Round by round: changing a nanobody against a bacterial sporulation protein

The target is a sporulation protein from Bacteria, and its sequence, possibly one domain of the whole, is: MNNCFTQTVSEICGLEATTLITGYKYSVYNGHAVVVEGHKGIAVYNDCNVCFSLKKGKLAVKGSSLSVRCLEKDFAVIVGNIASVAVDNG

The binder is a nanobody, numbered straight along its chain, and it starts as: QVQLQESGGGLVQAGGSLRLSCAVSGSTFRIFEVGWYRQAPGKQREFVASIKSSGSTNYRDSVKGRFTISRDNAKNTVYLQMNSLKPEDTAVYYCNALVRDLDEGDILRMYWGQGTQVTVSS

Predicted complex (target, then binder):
């Protein structure tokens, strides 16, 4: 099914819909939670920095009072005061 | 391999107290955070309390002032003191630990215990 979101992402990024499913994504909720999908594990963990390894590069969640509430093979939930989420593609 | 074992659950009357224990054992490891979660029948698992290696604690609002999380580093054991228990606290309580297993590389893993039943009767 093609919707506005999928069509727009495909046009801008040159990606097929199946590629979007196999990559990573993150969602930030109200500055208090980050859901990370498609991660390869946590490389750095402390009160102000949670850094995930990706297939290529890293994803850093920065803030204060950060805590991992869920950590699965390729899914995680971080809570706390979220200041930024940054991707370093290597 | 890291293993977690909960103990201390049971049946208690409303207003009573219980102390849960979560013992962490295994090969060489470093603990970053230990948490307690609970799941009542037909409900999603919910966060209760956690303690980081720094000593920082966090609590679910509904248990603040009634529950206290603490640790004994010499025994690698974390405790949840539950006071003023209510029937709505009835659930299976699980501990988890965010751990670096020094024999498994340089990544953090989250390990879970099997759970211990807490039943609060009115």
């Amino acid at each position: 099914m093609n919707n506005c979101f999928t069509q727009t992402v495909s046009e801008i990024c040159g990606l097929e819909a199946t590629t979007l499913i196999t990559g990573y994504k993150y969602s930030v909720y109200n500055g208090h939670a980050v859901v990370v999908e498609g991660h390869k594990g946590i490389a750095v963990y402390n009160d102000c920095n949670v850094c995930f390894s990706l297939k290529k590069g890293k994803l850093a969640v920065k803030g204060s009072s950060l805590s991992v509430r869920c950590l699965e093979k390729d899914f995680a939930v971080i809570v706390g005061n979220i200041a930024s989420v940054a991707v370093d593609n290597g | 391999q890291v293993q977690l074992q909960e103990s201390g659950g049971g049946l208690v009357q409303a207003g009573g107290s219980l102390r849960l224990s979560c013992a962490v054992s295994g090969s060489t490891f470093r603990i970053f955070e230990v948490g307690w979660y609970r799941q009542a029948p037909g409900k999603q698992r919910e966060f209760v309390a956690s303690i980081k290696s720094s000593g920082s604690t966090n609590y679910r609002d509904s248990v603040k002032g009634r529950f206290t999380i603490s640790r004994d580093n010499a025994k690698n054991t974390v405790y949840l003191q539950m006071n003023s228990l209510k029937p709505e606290d009835t659930a299976v309580y699980y501990c988890n630990a965010l751990v670096r297993d020094l024999d498994e590389g340089d990544i953090l893993r989250m390990y879970w215990g099997q759970g211990t039943q807490v039943t609060v009767s009115s």

Everything below is computed: structures and outcomes alike come from a prediction model's view of the interface, and nothing has been measured at the bench.

Round one changes p.Ser56Lys in CDR2, the binder's second loop. In the parent sequence, meaning the best design so far, Ser56 makes only slight contact with the target's Asp47. For the p.Ser56Lys variant, we'd expect binding to be about on par with the parent sequence's, so the change is not kept. The new lysine does pack against Asp47 and forms a salt bridge with it. Since the binder's Lys52 already pairs with that same acid, a second positive charge may add little.

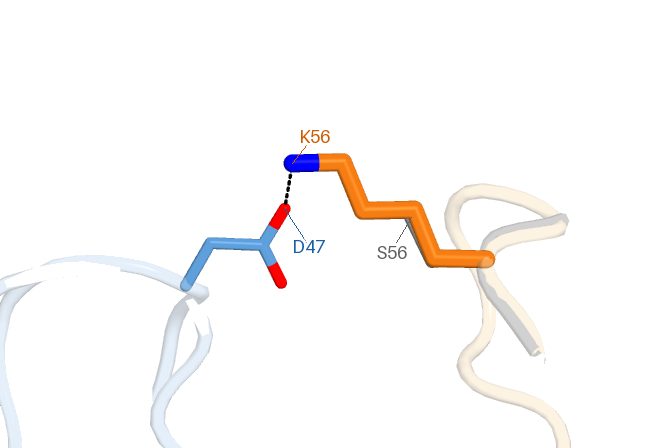
Close-up of p.Ser56Lys beside the target's Asp47, with the old side chain in gray, the new one in orange and the target in blue. In every panel, a dashed line is a polar contact in that particular model; some don't hold up in repeat predictions, and the text doesn't count them.

Round two makes two changes at once, p.Lys52Ser in CDR2 and p.Leu108Lys in CDR3. Lys52 forms a salt bridge with the target's Asp47, hydrogen-bonds to the backbone of Leu66 and packs on Ser67. Leu108 packs on the target's Ile42 and Tyr45, and its backbone pairs with that of Ile42. If the binder is given both changes, it will likely bind the target far worse, and the parent sequence stands. The model no longer settles on a reliable placement for either residue. One change removes a positive charge facing an acid and the other puts a charge among nonpolar contacts; this round can't say which matters more.

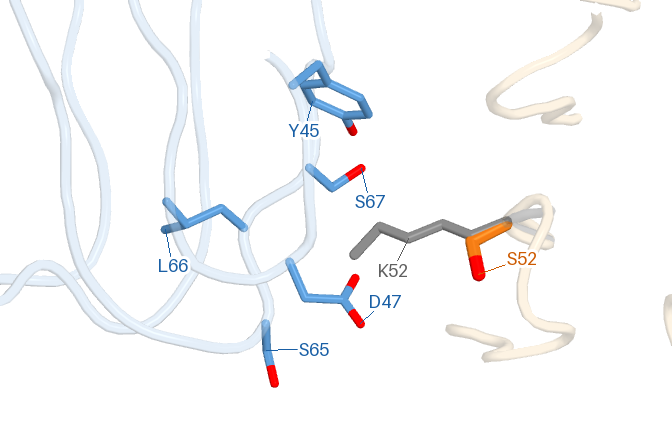
Close-up of p.Lys52Ser laid onto the earlier design's pose, with the target's Tyr45, Asp47, Ser65, Leu66 and Ser67.

Round three changes p.Ser54Thr, also in CDR2, where the serine only grazes the target's Asp47. Predicted binding by the p.Ser54Thr variant roughly resembles that of the parent sequence, which is retained. Threonine grazes Asp47 in the same way, while the binder's Tyr37 gains some packing on the target's Arg69. Both side chains are small and carry a hydroxyl, so a near-neutral result is unsurprising.

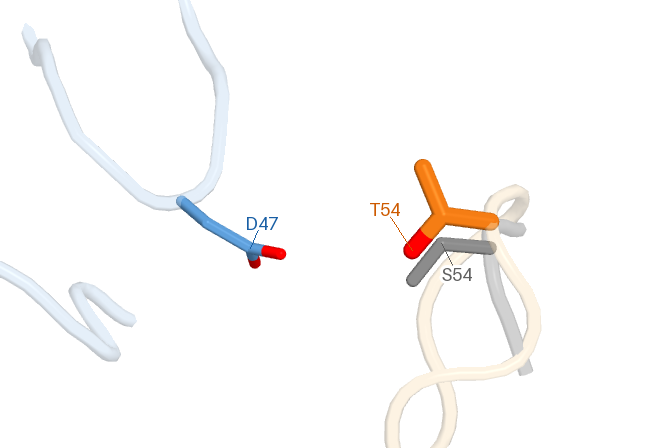
Close-up of p.Ser54Thr near the target's Asp47.

Round four moves to the end of CDR2 with p.Asn58Glu. Asn58 has a light touch on the target's Arg69. The change p.Asn58Glu likely leaves complex formation more or less unaffected, and it isn't carried forward. The glutamate lightly touches Ser65 as well as Arg69, and Tyr37 again packs on Arg69. An acid near an arginine sounds promising, but the model shows no salt bridge here, which may be why little is gained.

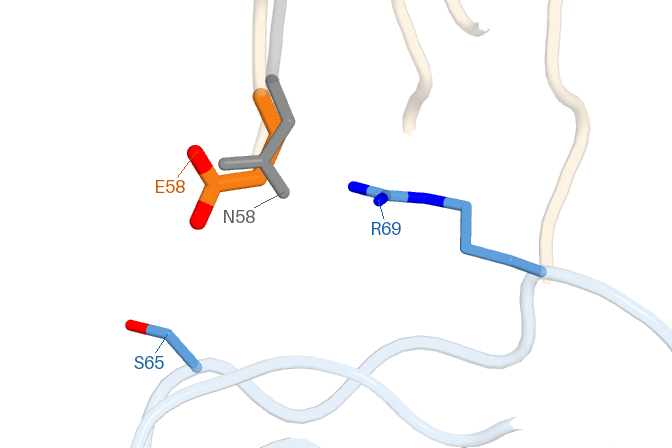
Close-up of p.Asn58Glu with the target's Ser65 and Arg69.

Round five pairs two CDR3 changes, p.Leu108Trp and p.Met110Arg. Leu108 has the Ile42 and Tyr45 contacts already described, and Met110 packs on the target's Val68, Cys70 and Leu71. Computed p.Leu108Trp with p.Met110Arg against the parent sequence: the outcome is strongly negative for binding, and neither change is kept. Neither new residue has a dependable position in the model. Tryptophan is much bulkier than leucine, and arginine brings charge to a nonpolar patch, so either could be at fault.

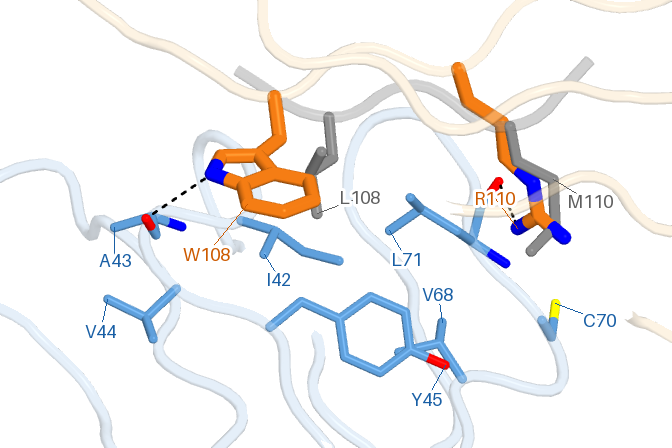
Close-up of p.Leu108Trp and p.Met110Arg with the target's Ile42, Ala43, Val44, Tyr45, Val68, Cys70 and Leu71.

Round six returns to CDR3 with p.Leu108Glu and p.Arg109Lys. Leu108 is the same nonpolar contact as before, while its neighbor Arg109 merely brushes the target's Leu71. In the double variant, recognition of the target is predicted to be much poorer, so the parent sequence is unchanged. Again the model can't place the new residues with confidence. The negative charge now sitting at 108 is a plausible cause, since arginine to lysine keeps the charge at 109, but the two were not tested apart.

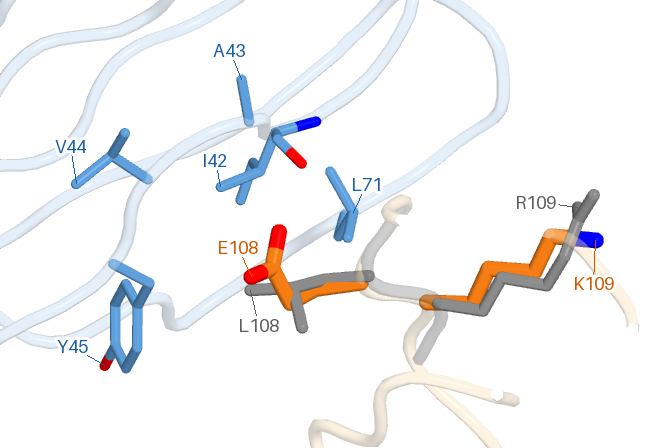
Close-up of p.Leu108Glu and p.Arg109Lys laid onto the earlier design's pose, with the target's Ile42, Ala43, Val44, Tyr45 and Leu71.

Round seven makes a single change, p.Lys52Asn, at the lysine that bridges to the target's Asp47, bonds to the Leu66 backbone and packs on Ser67. For the p.Lys52Asn variant, we'd expect binding to be far weaker than the parent sequence's, and the lysine stays. The asparagine has no trustworthy pose. It is polar but shorter and uncharged, so it can't replace the salt bridge, and that loss probably accounts for much of the damage.

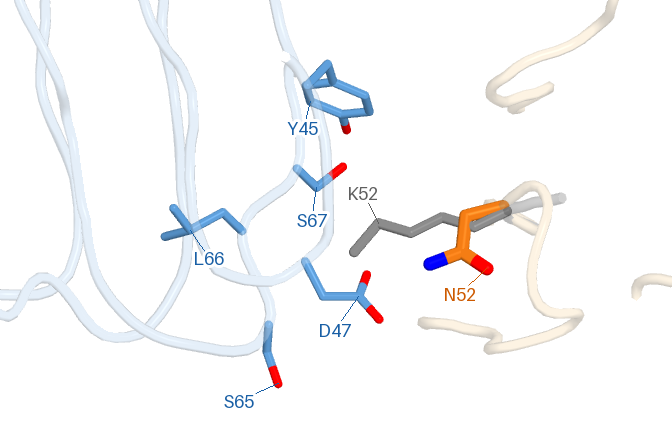
Close-up of p.Lys52Asn laid onto the earlier design's pose, with the target's Tyr45, Asp47, Ser65, Leu66 and Ser67.

Round eight revisits position 58 with p.Asn58Phe, replacing the asparagine that makes slight contact with the target's Arg69. If the binder is given p.Asn58Phe, it will likely bind the target better, and Phe58 joins the parent sequence. The ring packs on the target's Ser65 and Ser67. Nearby, the binder's Glu33 now packs on Ser67 and hydrogen-bonds to the backbone of Val68, while Lys52 trades its packing on Ser67 for packing on Tyr45. A large aromatic side chain probably covers surface that asparagine left open.

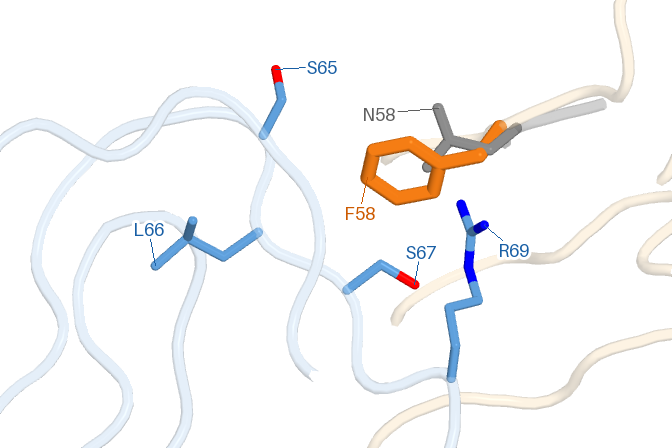
Close-up of p.Asn58Phe with the target's Ser65, Leu66, Ser67 and Arg69.

Round nine changes p.Arg109Pro in CDR3, where the arginine just brushes the target's Leu71. Predicted binding by the p.Arg109Pro variant trails that of the parent sequence, so Arg109 remains. Proline keeps no steady contact, and its surroundings shift: the binder's Leu108 packs on Ala43 instead of Tyr45, and Lys52 no longer packs on Asp47. Proline is unusually rigid, so it may be disturbing the loop more than its own lost contact suggests.

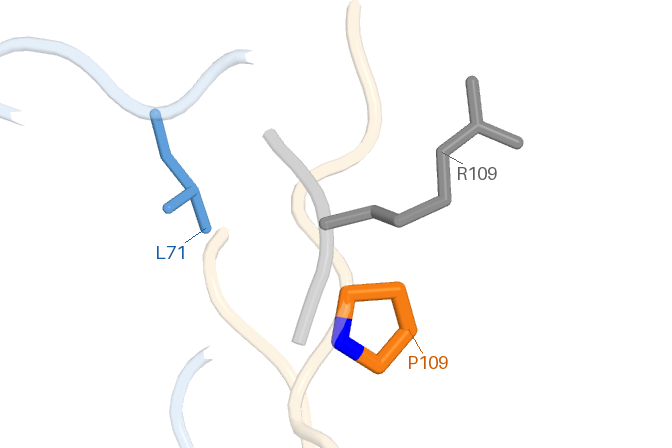
Close-up of p.Arg109Pro near the target's Leu71.

Round ten tries p.Met110Arg alone. The methionine packs on the target's Val68, Cys70 and Leu71. The change p.Met110Arg likely disfavors complex formation, and by a large margin, so Met110 stays. No confident position emerges for the arginine. A long, charged side chain seems a poor match for this largely nonpolar patch. The result also shows that this change is damaging without the tryptophan from round five, though that doesn't clear the tryptophan.

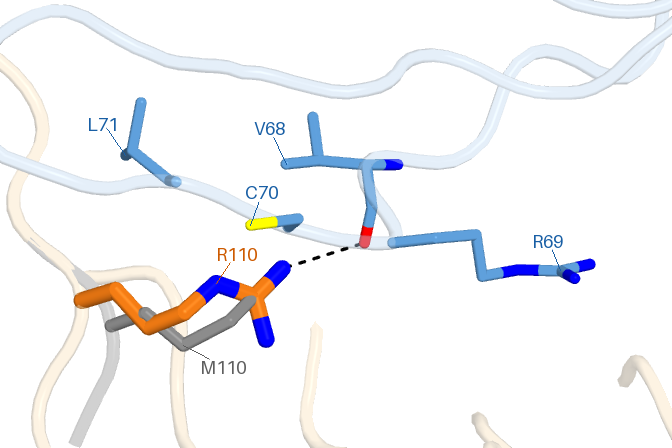
Close-up of p.Met110Arg with the target's Val68, Arg69, Cys70 and Leu71.

Round eleven turns to CDR1 with p.Phe32Tyr. Phe32 packs on the target's Tyr45. Computed p.Phe32Tyr against the parent sequence: the outcome is roughly flat for binding, and phenylalanine is kept. Tyrosine packs on Tyr45 too. It retains the aromatic ring, and the added hydroxyl finds no listed partner on the target, which fits a result this close to neutral.

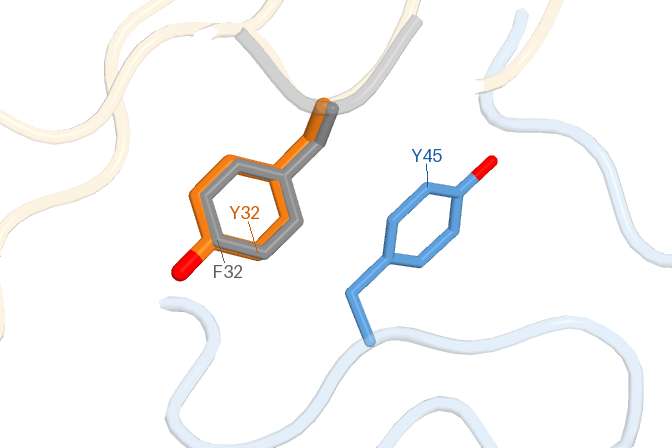
Close-up of p.Phe32Tyr against the target's Tyr45.

Round twelve tests a larger aromatic at the same place, p.Phe32Trp, again replacing the ring that packs on the target's Tyr45. In the p.Phe32Trp variant, recognition of the target is predicted to be poorer, and Phe32 stays. Tryptophan still packs on Tyr45 and even gains a hydrogen bond to its backbone, so the contacts alone don't explain the loss. Its greater bulk may carry a cost that they don't show.

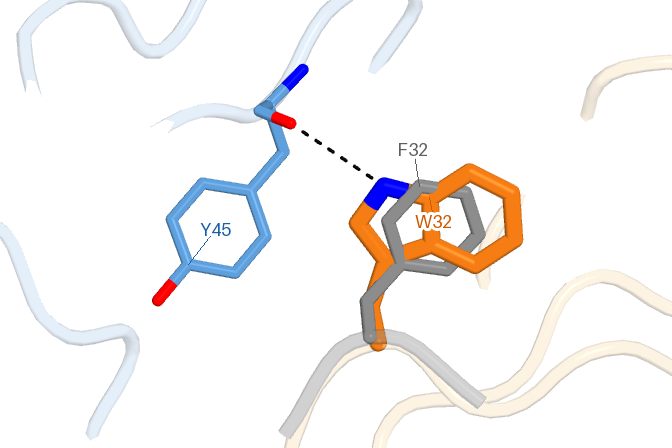
Close-up of p.Phe32Trp against the target's Tyr45.

Round thirteen changes p.Leu98Phe at the start of CDR3. Leu98 packs on the target's Tyr45 and Val68. For the p.Leu98Phe variant, we'd expect binding to be far weaker than the parent sequence's, so leucine is retained. The model gives the phenylalanine no reliable pose. Both side chains are nonpolar, which points to size or shape: there may be no room here for a ring.

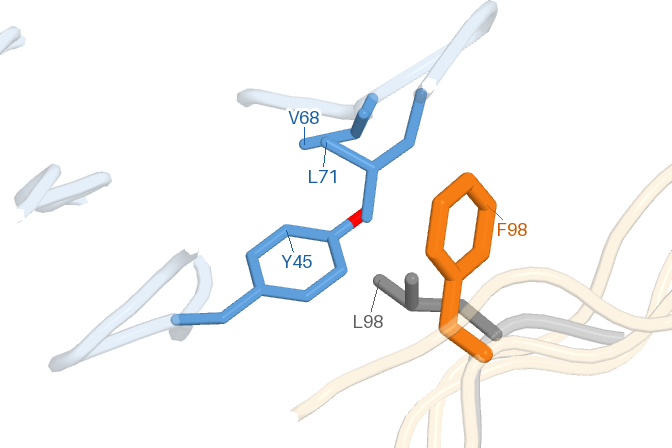
Close-up of p.Leu98Phe with the target's Tyr45, Val68 and Leu71.

Round fourteen combines p.Leu98Ser with p.Met110Leu. Leu98 touches the target's Tyr45 and Val68, and Met110 touches Val68, Cys70 and Leu71. If the binder is given both changes, it will likely bind the target far worse, and neither is adopted. Neither residue can be placed confidently. Serine is small and polar where leucine offered nonpolar bulk, so it is the likelier culprit, but p.Met110Leu was never tried alone.

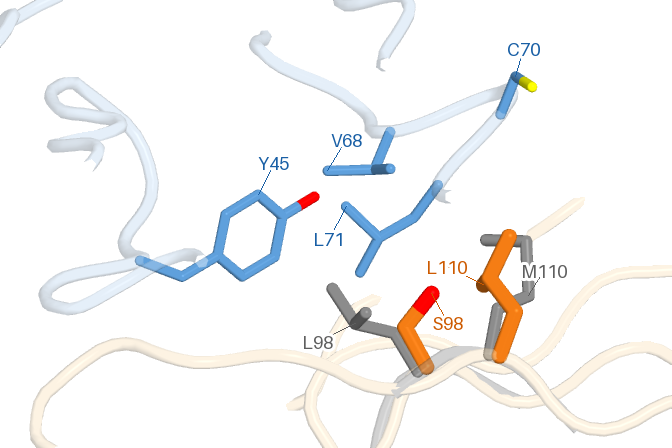
Close-up of p.Leu98Ser and p.Met110Leu laid onto the earlier design's pose, with the target's Tyr45, Val68, Cys70 and Leu71.

Round fifteen changes neighbors in CDR3, p.Leu108Pro and p.Arg109Leu. At this stage Leu108 packs on the target's Ile42 and Tyr45, and Arg109 grazes Leu71. Predicted binding by the double variant trails that of the parent sequence, which stays as it is. Pro108 holds on to Ile42 but loses Tyr45, Leu109 still only grazes Leu71, and the binder's Leu98 gains packing on Ile42. The lost Tyr45 contact may contribute, though the pair can't be separated.

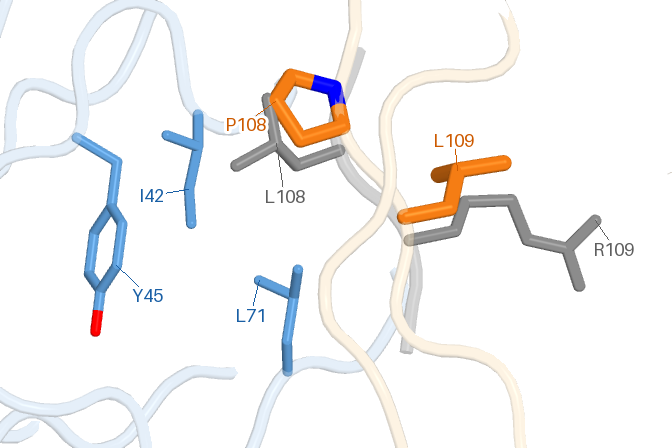
Close-up of p.Leu108Pro and p.Arg109Leu with the target's Ile42, Tyr45 and Leu71.

Round sixteen joins p.Thr28Gly in CDR1 to p.Leu108Ile in CDR3. Thr28 has no steady contact with the target, and Leu108 packs on Ile42 and Tyr45. Together, p.Thr28Gly and p.Leu108Ile likely favor complex formation, and both enter the parent sequence. Ile108 packs on Ile42 and pairs with it backbone to backbone, but gives up Tyr45. The binder's Lys52 also loses its packing on Asp47, and Met110 its packing on Val68. The backbone pairing may help, yet Gly28 could matter too, even without touching the target.

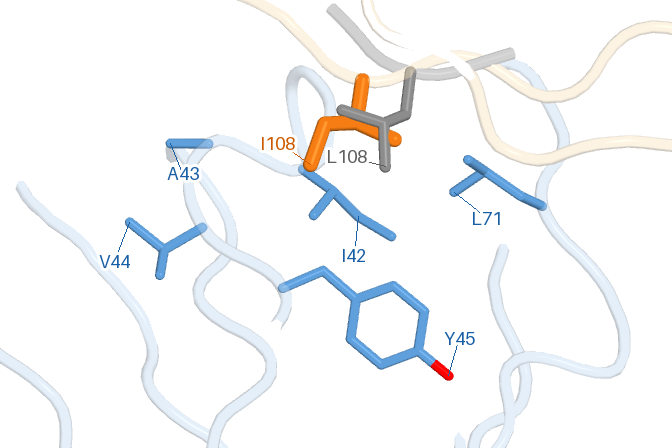
Close-up of p.Leu108Ile with the target's Ile42, Ala43, Val44, Tyr45 and Leu71.

Round seventeen changes p.Ile108Met, at the residue that packs on the target's Ile42 and pairs with its backbone. Computed p.Ile108Met against the parent sequence: the outcome is negative for binding, and isoleucine stays. Methionine packs on both Ile42 and Tyr45, and the binder's Met110 regains Val68, but the backbone pairing disappears and Glu33 stops packing on Tyr45. More side-chain packing evidently doesn't make up for whatever is lost, perhaps because methionine is the floppier residue.

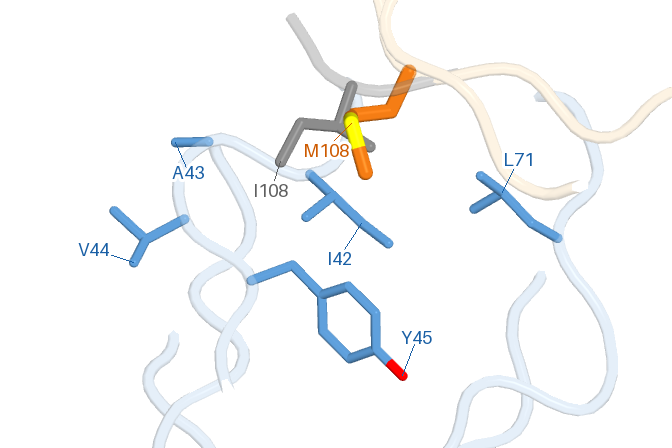
Close-up of p.Ile108Met with the target's Ile42, Ala43, Val44, Tyr45 and Leu71.

Round eighteen changes p.Phe58Leu in CDR2, where the phenylalanine packs on the target's Ser65 and Ser67. In the p.Phe58Leu variant, recognition of the target is predicted to be poorer, so Phe58 stays. Leucine only skims Ser65, Ser67 and Arg69. Glu33 loses its packing on Ser67 and its bond to the Val68 backbone, and Tyr37 loses its bond to the Arg69 backbone. New contacts from Lys52 and Ser56 to Asp47 don't compensate. Leucine is nonpolar too, so the broad ring seems to be what counts.

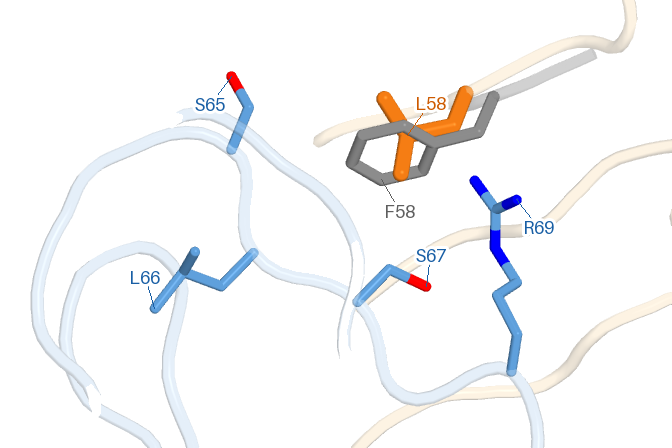
Close-up of p.Phe58Leu with the target's Ser65, Leu66, Ser67 and Arg69.

Round nineteen changes p.Ile107His in CDR3, where the isoleucine packs on the target's Gly41. For the p.Ile107His variant, we'd expect binding to be stronger than the parent sequence's, and His107 is carried forward. Histidine packs on Gly41, Ile42, Ala43 and Ser53, and hydrogen-bonds to Ser53. Its polar ring can do both jobs, whereas isoleucine's side chain can't hydrogen-bond at all.

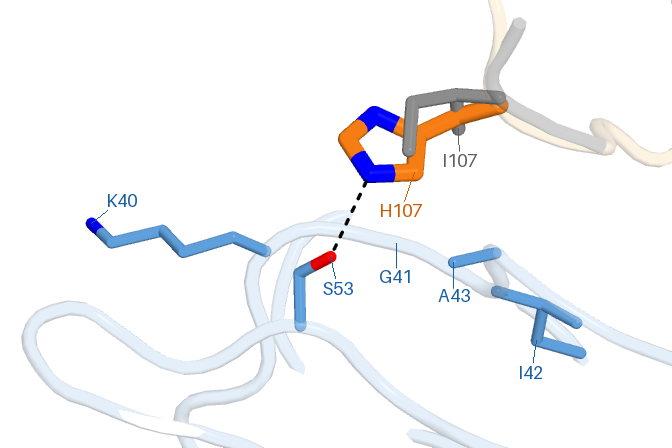
Close-up of p.Ile107His with the target's Lys40, Gly41, Ile42, Ala43 and Ser53.

That makes the round nineteen design the best overall. It carries p.Thr28Gly, p.Asn58Phe, p.Ile107His and p.Leu108Ile, and is predicted to bind far better than the starting nanobody: QVQLQESGGGLVQAGGSLRLSCAVSGSGFRIFEVGWYRQAPGKQREFVASIKSSGSTFYRDSVKGRFTISRDNAKNTVYLQMNSLKPEDTAVYYCNALVRDLDEGDHIRMYWGQGTQVTVSS

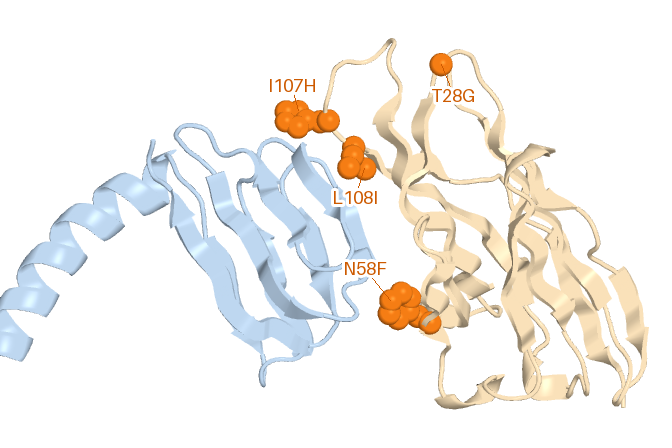
The whole final complex, target in pale blue and binder in pale orange, with the side chains that differ from the start as orange spheres.

What does this target want from a binder? The predictions favor a positive charge facing Asp47: Lys52 fills that role, and losing it alone is very costly, while a second lysine at 56 adds little. They favor a broad aromatic at 58 over Ser65 and Ser67, since asparagine, glutamate and leucine all do less well. At 32, against Tyr45, phenylalanine or tyrosine serves, but tryptophan is too much.

In CDR3, the predictions favor leucine at 98 and a nonpolar residue at 110, where methionine is the proven choice only within this model. Phenylalanine at 98 and arginine at 110 are each strongly unfavorable on their own. At 108, isoleucine beside Ile42 is favored over methionine; its advantage over leucine was seen only together with Gly28. Lysine, glutamate, tryptophan and proline at 108 appeared only in losing pairs, so they are suspects rather than settled cases. Position 107 suits a side chain that can both pack and hydrogen-bond near Ser53, as histidine does. At 109, proline is best avoided, even though the arginine there hardly meets the target.